Trp68 stands out on this target: a broad, flat, greasy side chain on a strand, in a surface that also offers His66, His121, Leu110 and Leu119 on strands, with the acidic Asp45 and Glu117 in loops nearby. The target is a DUF3168 domain-containing protein, and the binder is a nanobody, numbered sequentially along its chain. Every structure and outcome here is computed, not measured, with each design judged on its modelled interface.

Target sequence: MDPQQELFTELLLELKEKYQDTGIGVYDTFLPPDKTPYPFVYLADSTQDDQANKTTVFGAVSQVIHVWHNNPRQRGTLSKILLEIKDMCYKIGETKNFGWSLVRVNQRILSDTTTKEPLMHGVLELEFTFN

Starting nanobody: QVQLQESGGGLVQAGGSLKLSCTASGLIFSRYAMGWFRQIARKKREFVASISRNGDSTNYLDSVKGRFIISRDDAKNTLYLQMNSLKPEDTAVYYCAAQWDGPYRMSAGLVAYWGQGTQVTVSS

Backbone model:
Amino acid sequence: MDPQQELFTELLLELKEKYQDTGIGVYDTFLPPDKTPYPFVYLADSTQDDQANKTTVFGAVSQVIHVWHNNPRQRGTLSKILLEIKDMCYKIGETKNFGWSLVRVNQRILSDTTTKEPLMHGVLELEFTFN
Amino acid sequence: QVQLQESGGGLVQAGGSLKLSCTASGLIFSRYAMGWFRQIARKKREFVASISRNGDSTNYLDSVKGRFIISRDDAKNTLYLQMNSLKPEDTAVYYCAAQWDGPYRMSAGLVAYWGQGTQVTVSS
């Protein structure tokens, strides 16, 4: 039983279902190809931190979700996507072998105006606990 | 709480060498592209060098190519900048930078975490 992989698979499936037919691509593991349409969602690597109690499996999984956009006139769109993903993550309660609680969220929007093409980067840093 | 701590700065004569280090804590080092920026007082931070999260791609400011070598040691959570053939125009505060891996090269606006900086002074 692999809590980290179970949560990752659930997140990926829910993200892909949510953004199906919206023009918003959802990617994992590898960054998408050059010229991939914006905005897009990237489900980054996760990490697992187990508890010291070896008779019961408890722990935390840290996951980062990225949203990239290149249209500064659509800052509201980026913010809306981040809110939608955050709400989805709060609703995850169980996967096949584990129960889940989202216990920490750090949300950031970064922007780069130092290049010829503006770029916006939304980041959700998520911590889930499992048992 | 993420911390990036630079060391190795100092005073050196033109033509000399320095090796900067940046030790990271509170983050998963292998998730980040890492880089160096530098700043002369009252000017914008200037990109110097970057290295991809897996170490297989590097980029350099044109004026430092062939003189500076960026490297990373993920086992030690440490980023390095070997600076050779130093010139007075290399005098600046050097900052360590961490940026999540993404579709674009490192830029100041997309840097997630900054170090506090280390002074490099090159005398003529």

In the starting model, the binder's Trp100, in CDR3, packs on the target's His66, Leu110, His121, Val123 and Glu125. Nearby in CDR3, Pro103 packs on Trp68, while Tyr104 packs on Tyr38 and Leu119 and hydrogen-bonds to Tyr38. Each round below mutates the best design so far, called the reference.

What happens when I28V (CDR1), R53K (CDR2) and L110K (CDR3) go into the starting design together?

The modelled interface deteriorates sharply, and the reference stays as it is. Before the change, the binder's Ile28 packs on Thr47, Arg53 forms a salt bridge with Asp45, and Leu110 packs on the target's Trp68, Leu110, Ser111 and Asp112. Afterwards the model finds no placement it trusts, so no new contacts can be read. Lysine's charge probably sits badly where leucine packed on Trp68, though the three mutations are not separated.

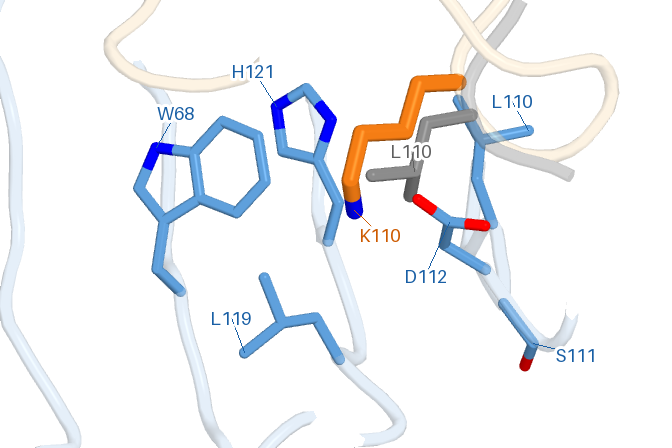
Close-up of L110K, with the old side chain in gray, the new one in orange and target residues including Trp68, Asp112 and Leu119 in blue. Only one of the repeated predictions is pictured each time, with dashes for its possible hydrogen bonds; the discussion ignores those that don't recur across predictions.

Does I28V fare differently alongside G102D and G109N, both in CDR3?

This too is a far poorer predicted binder, and it is set aside. Ile28 again starts out on Thr47; Gly102 only grazes the target's Leu31, and Gly109 lightly touches Leu110, Ser111 and Asp112. The mutant has no reliable pose. Asparagine and aspartate are both bulkier than glycine, which may crowd a close fit, but the round cannot say which mutation matters most.

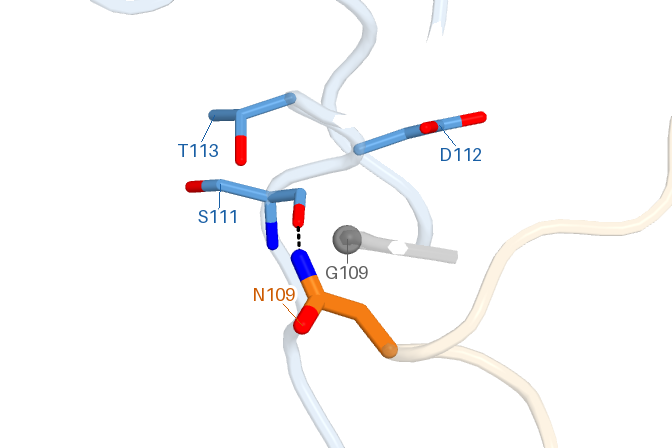
Close-up of G109N beside the target's Ser111, Asp112 and Thr113.

What does D56G do, on its own, in CDR2?

It brings a predicted gain, and the mutant becomes the new reference. Neither Asp56 nor Gly56 keeps a steady contact with the target, so the contacts do not explain the improvement. The credit does belong to this mutation, since nothing else changes.

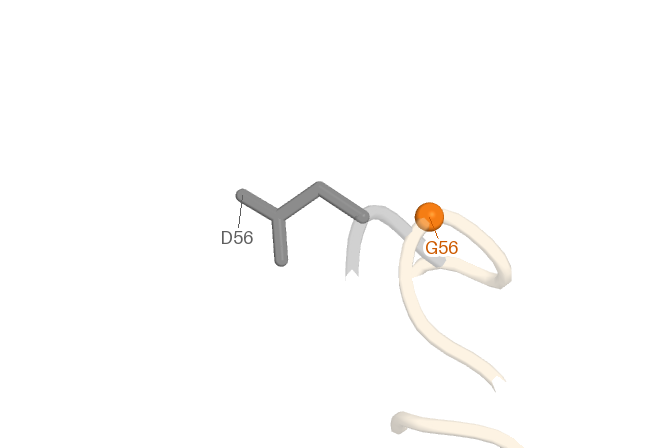
Close-up of D56G, where no target residue is close enough to be drawn.

How does the new reference take R31V in CDR1 with W100Q and Y104M in CDR3?

Badly: the predicted loss is large, and D56G alone remains the reference. Arg31 hydrogen-bonds to Thr47 and Ser62 and packs on Ser62 and Val64. Trp100 covers the patch around His66 and His121, and Tyr104 reaches Tyr38, Trp68 and Leu119. None of these contacts can be traced in the mutant, which has no dependable pose. Glutamine is smaller than tryptophan and not aromatic, so it probably covers that patch poorly, but the blame is shared among three mutations.

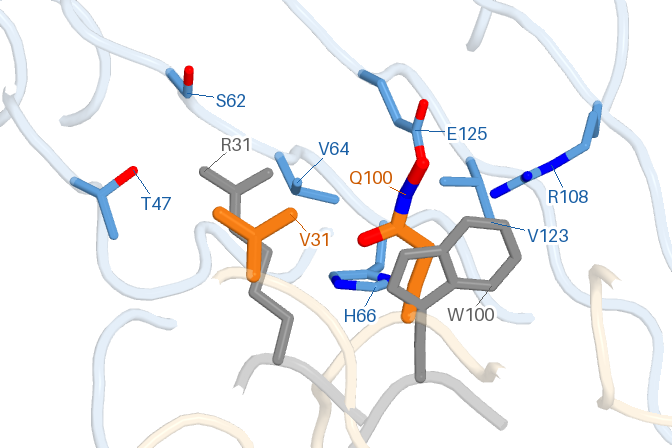
Close-up of W100Q and R31V, with target residues including Thr47, Ser62, His66 and Val123.

And P103G, Y104I and A112E, all in CDR3?

The mutant is a much poorer predicted binder, and the reference is kept. Pro103 packs on the target's Leu31 and Trp68, Tyr104 hydrogen-bonds to Tyr38, and the backbone of Ala112 hydrogen-bonds to Arg108. No confident arrangement replaces them. Isoleucine's side chain cannot form a hydrogen bond, and glycine has no side chain to pack, so both swaps plausibly cost something; the round does not weigh them against A112E.

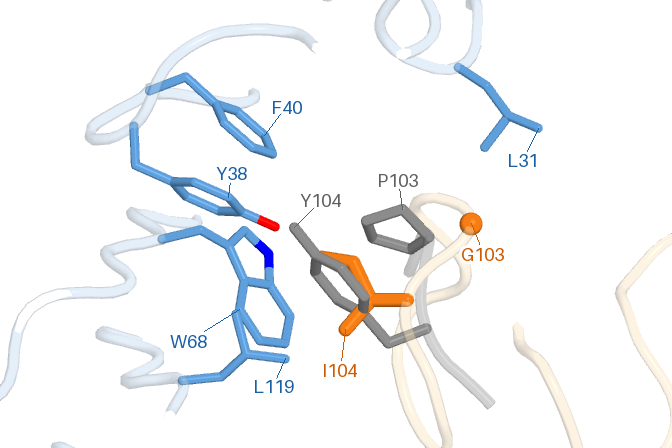
Close-up of Y104I and P103G near the target's Leu31, Tyr38, Trp68 and Leu119.

What if R31Y in CDR1, R53E in CDR2 and V111R in CDR3 are combined?

The modelled interface again worsens by a wide margin, and nothing is carried forward. The reference holds Arg31 against Thr47, Ser62 and Val64, and Arg53 in a salt bridge with Asp45, while Val111 just brushes the target's Leu110. The mutant's pose is too uncertain to read. Glutamate in place of Arg53 sets negative against negative at Asp45, a likely source of repulsion, though its share of the loss is unknown.

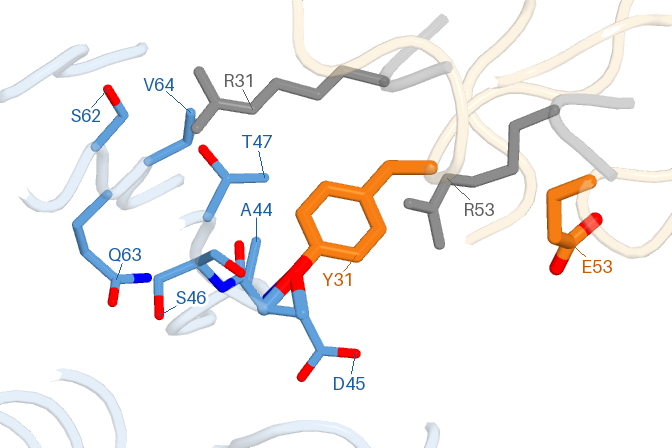
Close-up of R31Y and R53E, with target residues including Asp45, Thr47, Ser62 and Val64.

Can CDR3 accept Y104K, L110N and A112T together?

The prediction is a steep loss, so the reference does not move. Tyr104 loses its traceable contacts with Tyr38, Trp68 and Leu119; the binder's Leu110 loses Trp68, Asp112 and Leu119; and the backbone bond from position 112 to Arg108 can no longer be seen. Asparagine is polar where leucine was greasy, which probably weakens the packing, but K104 and T112 change at the same time.

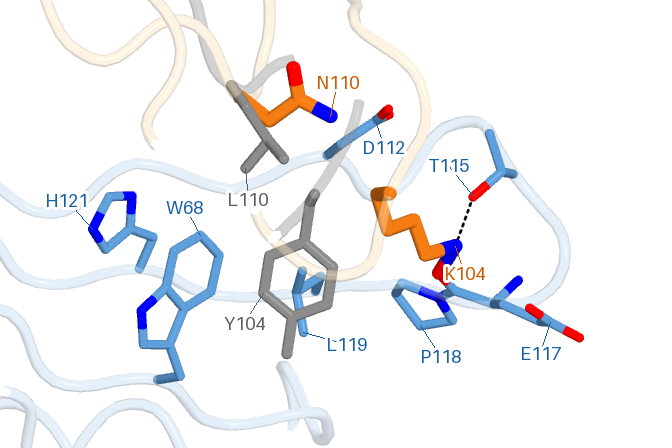
Close-up of Y104K and L110N, with target residues including Trp68, Glu117, Leu119 and His121.

Is the smaller pair, Y104D with L110S, any easier on the interface?

No, the predicted binder is far poorer, and the reference survives. The same two footholds are at stake, Tyr104 on Tyr38, Trp68 and Leu119, and Leu110 on Trp68, Asp112 and Leu119, and no trustworthy pose remains. Serine is small and polar, so it likely fills leucine's place poorly. Aspartate also brings a negative charge to a region containing Glu117, and the two effects cannot be split.

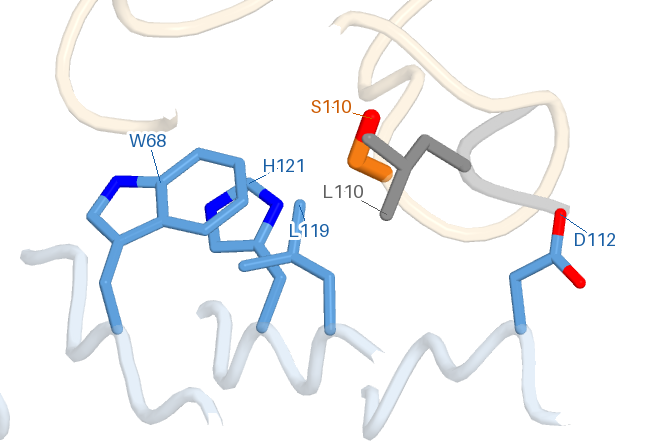
Close-up of L110S beside the target's Trp68, Asp112, Leu119 and His121.

If small polar groups are one extreme, what do three aromatic ones do: G102F, L110F and A112F?

The modelled interface deteriorates, though less drastically, and the reference stays. This time the pose can be read. Phe102 packs on Pro32, Phe40, Tyr42 and Trp68; Phe110 spreads over Trp68, Leu119, His121 and their neighbours; Phe112 keeps the backbone bond to Arg108 and adds packing on it. Meanwhile Arg31 loses its bond to Ser62, Trp100 its packing on the target's Leu110, and Tyr104 its packing on Tyr38. Bulk gained in one place may push established contacts out of another, so more contact need not mean a better prediction.

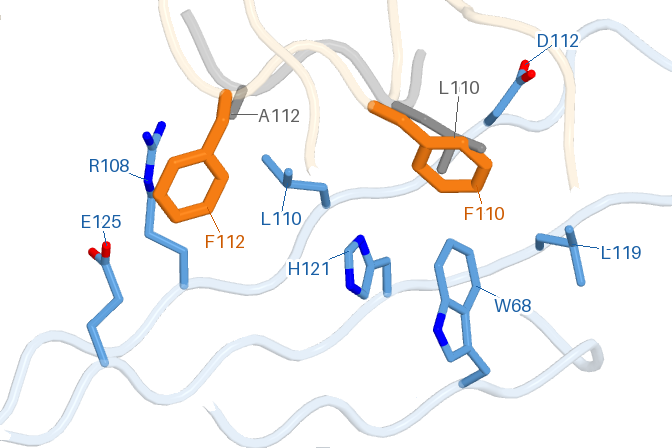
Close-up of L110F and A112F, with target residues including Trp68, Arg108, Leu119 and His121.

How does R31N in CDR1 behave with Y113L in CDR3?

It gives a large predicted loss and is not carried forward. Arg31 had its bonds to Thr47 and Ser62, while Tyr113 only skimmed Asn106, Arg108 and Glu125; the mutant has no pose to rely on. Asparagine is shorter than arginine and uncharged, so it may not reach the same partners, but Y113L could be equally responsible.

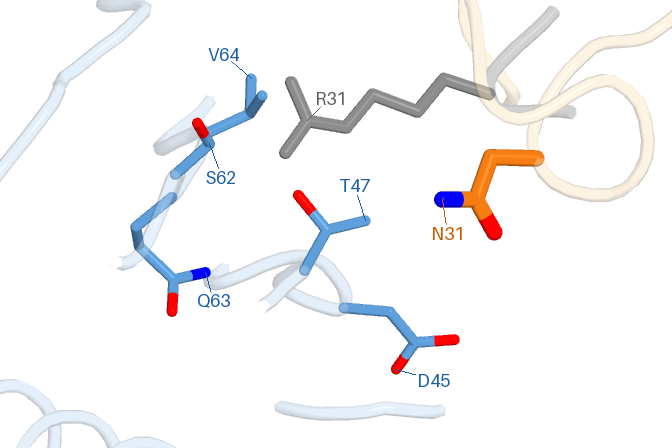
Close-up of R31N, with target residues including Asp45, Thr47, Ser62 and Val64.

What about Y32I in CDR1 with Y113H in CDR3?

The mutant is a poorer predicted binder, and the reference holds. The whole pose shifts. Ile32 loses a light touch on Glu125, and His113 touches only Arg108. Arg31 now forms the salt bridge with Asp45, which Arg53 gives up, and its bonds to Ser62 disappear. With so much moving, the contacts do not single out a cause.

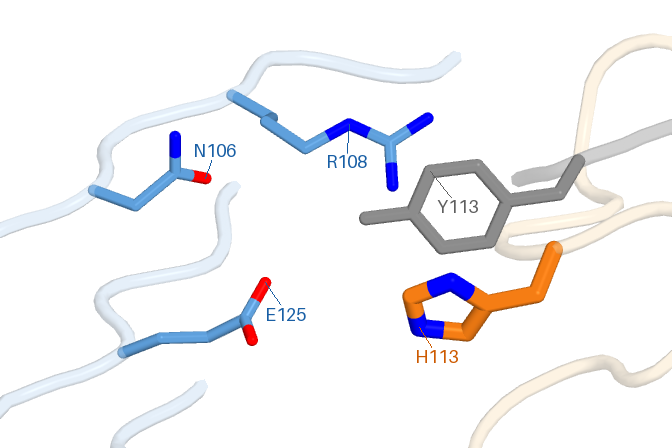
Close-up of Y113H near the target's Asn106, Arg108 and Glu125.

Position 113 can also be tested alone: what does Y113R do?

It is predicted to be far worse, and the reference is unchanged. Tyr113 makes only light contacts with Asn106, Arg108 and Glu125, yet replacing it leaves no confident pose. Arginine puts a positive charge near the target's Arg108, which may repel it, although Glu125 might have been expected to compensate.

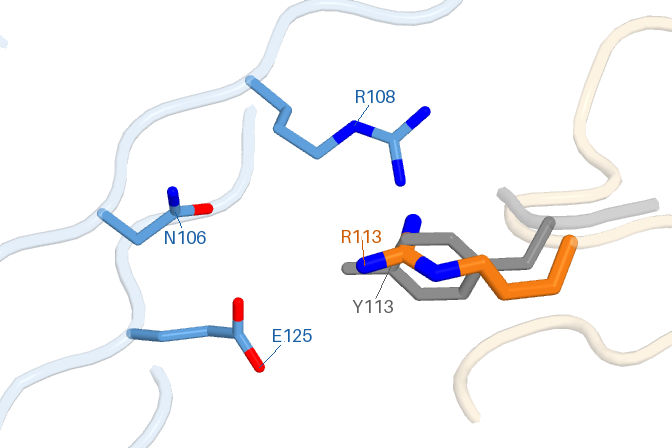
Close-up of Y113R beside the target's Asn106, Arg108 and Glu125.

Now D101E and Y104R, both in CDR3: what does the pair do?

The modelled interface improves, and both mutations enter the reference. Arg104 gives up tyrosine's contacts with Tyr38 and Trp68, but hydrogen-bonds to the backbone of Glu117 and packs on Glu117 and Leu119. Glu101 lightly touches Leu31 and Trp68, where Asp101 had no steady contact. A positive side chain beside acidic Glu117 is a plausible reason for the gain, though D101E may contribute.

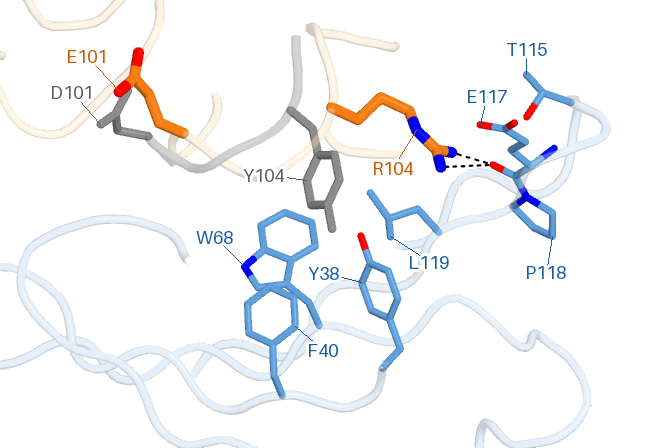
Close-up of Y104R and D101E, with target residues including Tyr38, Trp68, Glu117 and Leu119.

Next come Y32F and A33E in CDR1, with M106I in CDR3. What do they do?

Together they yield a better predicted binder, which becomes the reference. None of the new side chains holds a steady target contact, so their own contacts do not explain the gain. Changes appear elsewhere: Arg31 takes over the salt bridge with Asp45 from Arg53, Glu101 hydrogen-bonds to Tyr42, and Trp100 gains Val64 while losing Val123 and Glu125. Which mutation matters remains open.

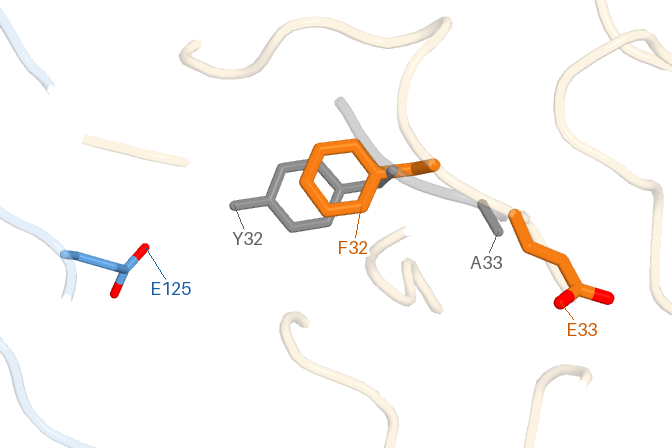
Close-up of Y32F and A33E, with the target's Glu125 drawn.

Can Arg104 now be swapped for a greasy residue, as R104I, together with M34L in CDR1?

The prediction worsens, and the reference keeps Arg104. Ile104 still packs on Leu119 but loses both the bond to Glu117's backbone and the packing on Glu117. Isoleucine has neither charge nor hydrogen-bonding ability in its side chain, which probably explains part of the loss. Position 34 makes no steady contact either way, and Ile28 also loses Thr47.

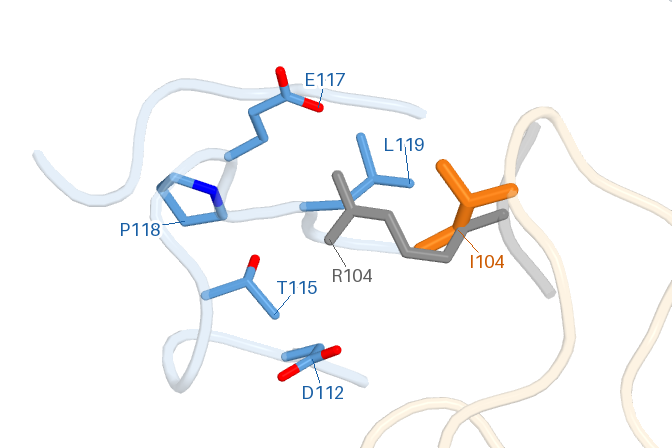
Close-up of R104I, with target residues including Thr115, Glu117 and Leu119.

Would lysine do instead, as R104K, made along with Y113I?

This is also a poorer predicted binder, so neither mutation is kept. Lys104 retains the bond to Glu117's backbone, adds one to Thr115 and still packs on Leu119, but no longer packs on Glu117. Tyr113, which in this reference hydrogen-bonds to Glu125, becomes an isoleucine whose side chain cannot. Glu101 also loses Tyr42. The lost bond at 113 may matter, but the pairing leaves lysine's own effect unsettled.

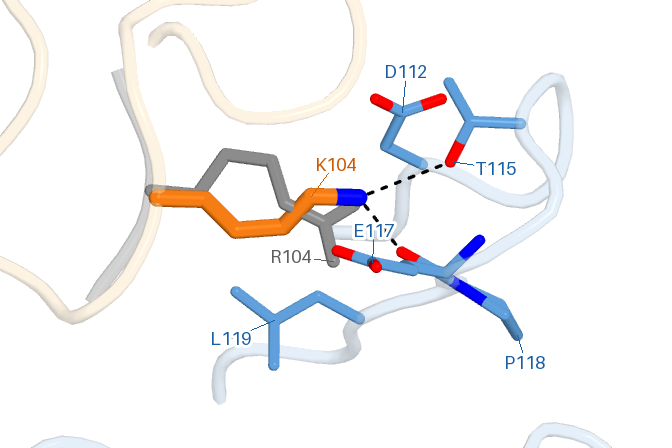
Close-up of R104K, with target residues including Thr115, Glu117 and Leu119.

Finally, what does Y113P do by itself?

The modelled interface collapses, a large predicted loss, and the reference stands. The bond from Tyr113 to Glu125 has no visible replacement, because the pose is no longer confident. Proline's side chain cannot form that bond, and its rigid ring may also disturb the loop.

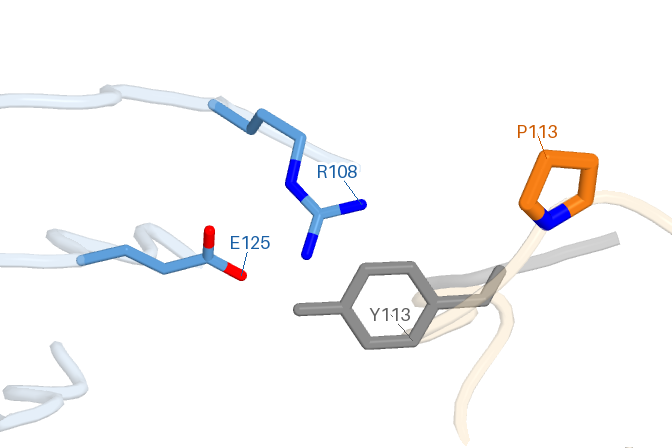
Close-up of Y113P beside the target's Arg108 and Glu125.

The best design overall is therefore the start plus D56G, D101E, Y104R, Y32F, A33E and M106I, and it is predicted to be far better than the starting nanobody. Whether it truly binds is unknown.

Final nanobody: QVQLQESGGGLVQAGGSLKLSCTASGLIFSRFEMGWFRQIARKKREFVASISRNGGSTNYLDSVKGRFIISRDDAKNTLYLQMNSLKPEDTAVYYCAAQWEGPRRISAGLVAYWGQGTQVTVSS

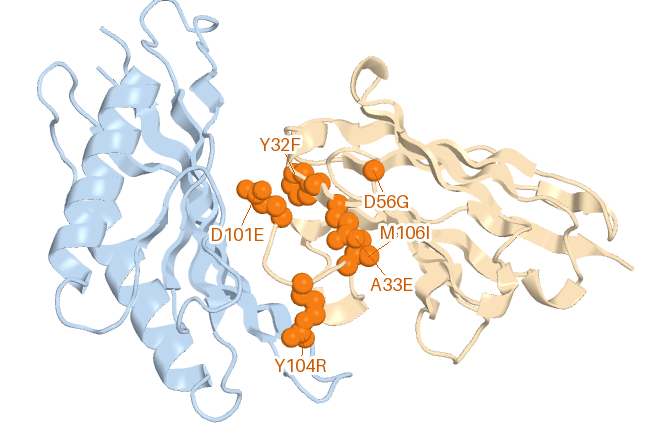
The whole final complex, with the target in pale blue, the binder in pale orange and the side chains that differ from the start as orange spheres.

What, then, does this target want from a binder? The predictions favor a CDR3 that carries most of the interface. Position 100 holds a tryptophan over Val64, His66 and His121, and position 103 a proline on Trp68 and Leu119. Position 110 favors leucine: lysine, asparagine and serine all appear in heavy losses and phenylalanine in a milder one, though always with other mutations. At 104, arginine beside Glu117 looks best, with isoleucine and lysine both in poorer designs. Glutamate at 101 can reach Tyr42. Position 113 gives the clearest warning: keep tyrosine, since arginine and proline each fail badly alone. At 112, where the backbone bonds to Arg108, alanine is the safe choice, as no larger residue tried there came with a gain.

In CDR1, the predictions favor isoleucine at 28 on Thr47 and arginine at 31 facing Asp45, though their replacements were never tested alone. Glycine at 56 helps for reasons the contacts do not show. Avoid polar swaps in the greasy patch around Trp68, negative charge facing Asp45, and the assumption that added bulk or extra contacts must improve the prediction.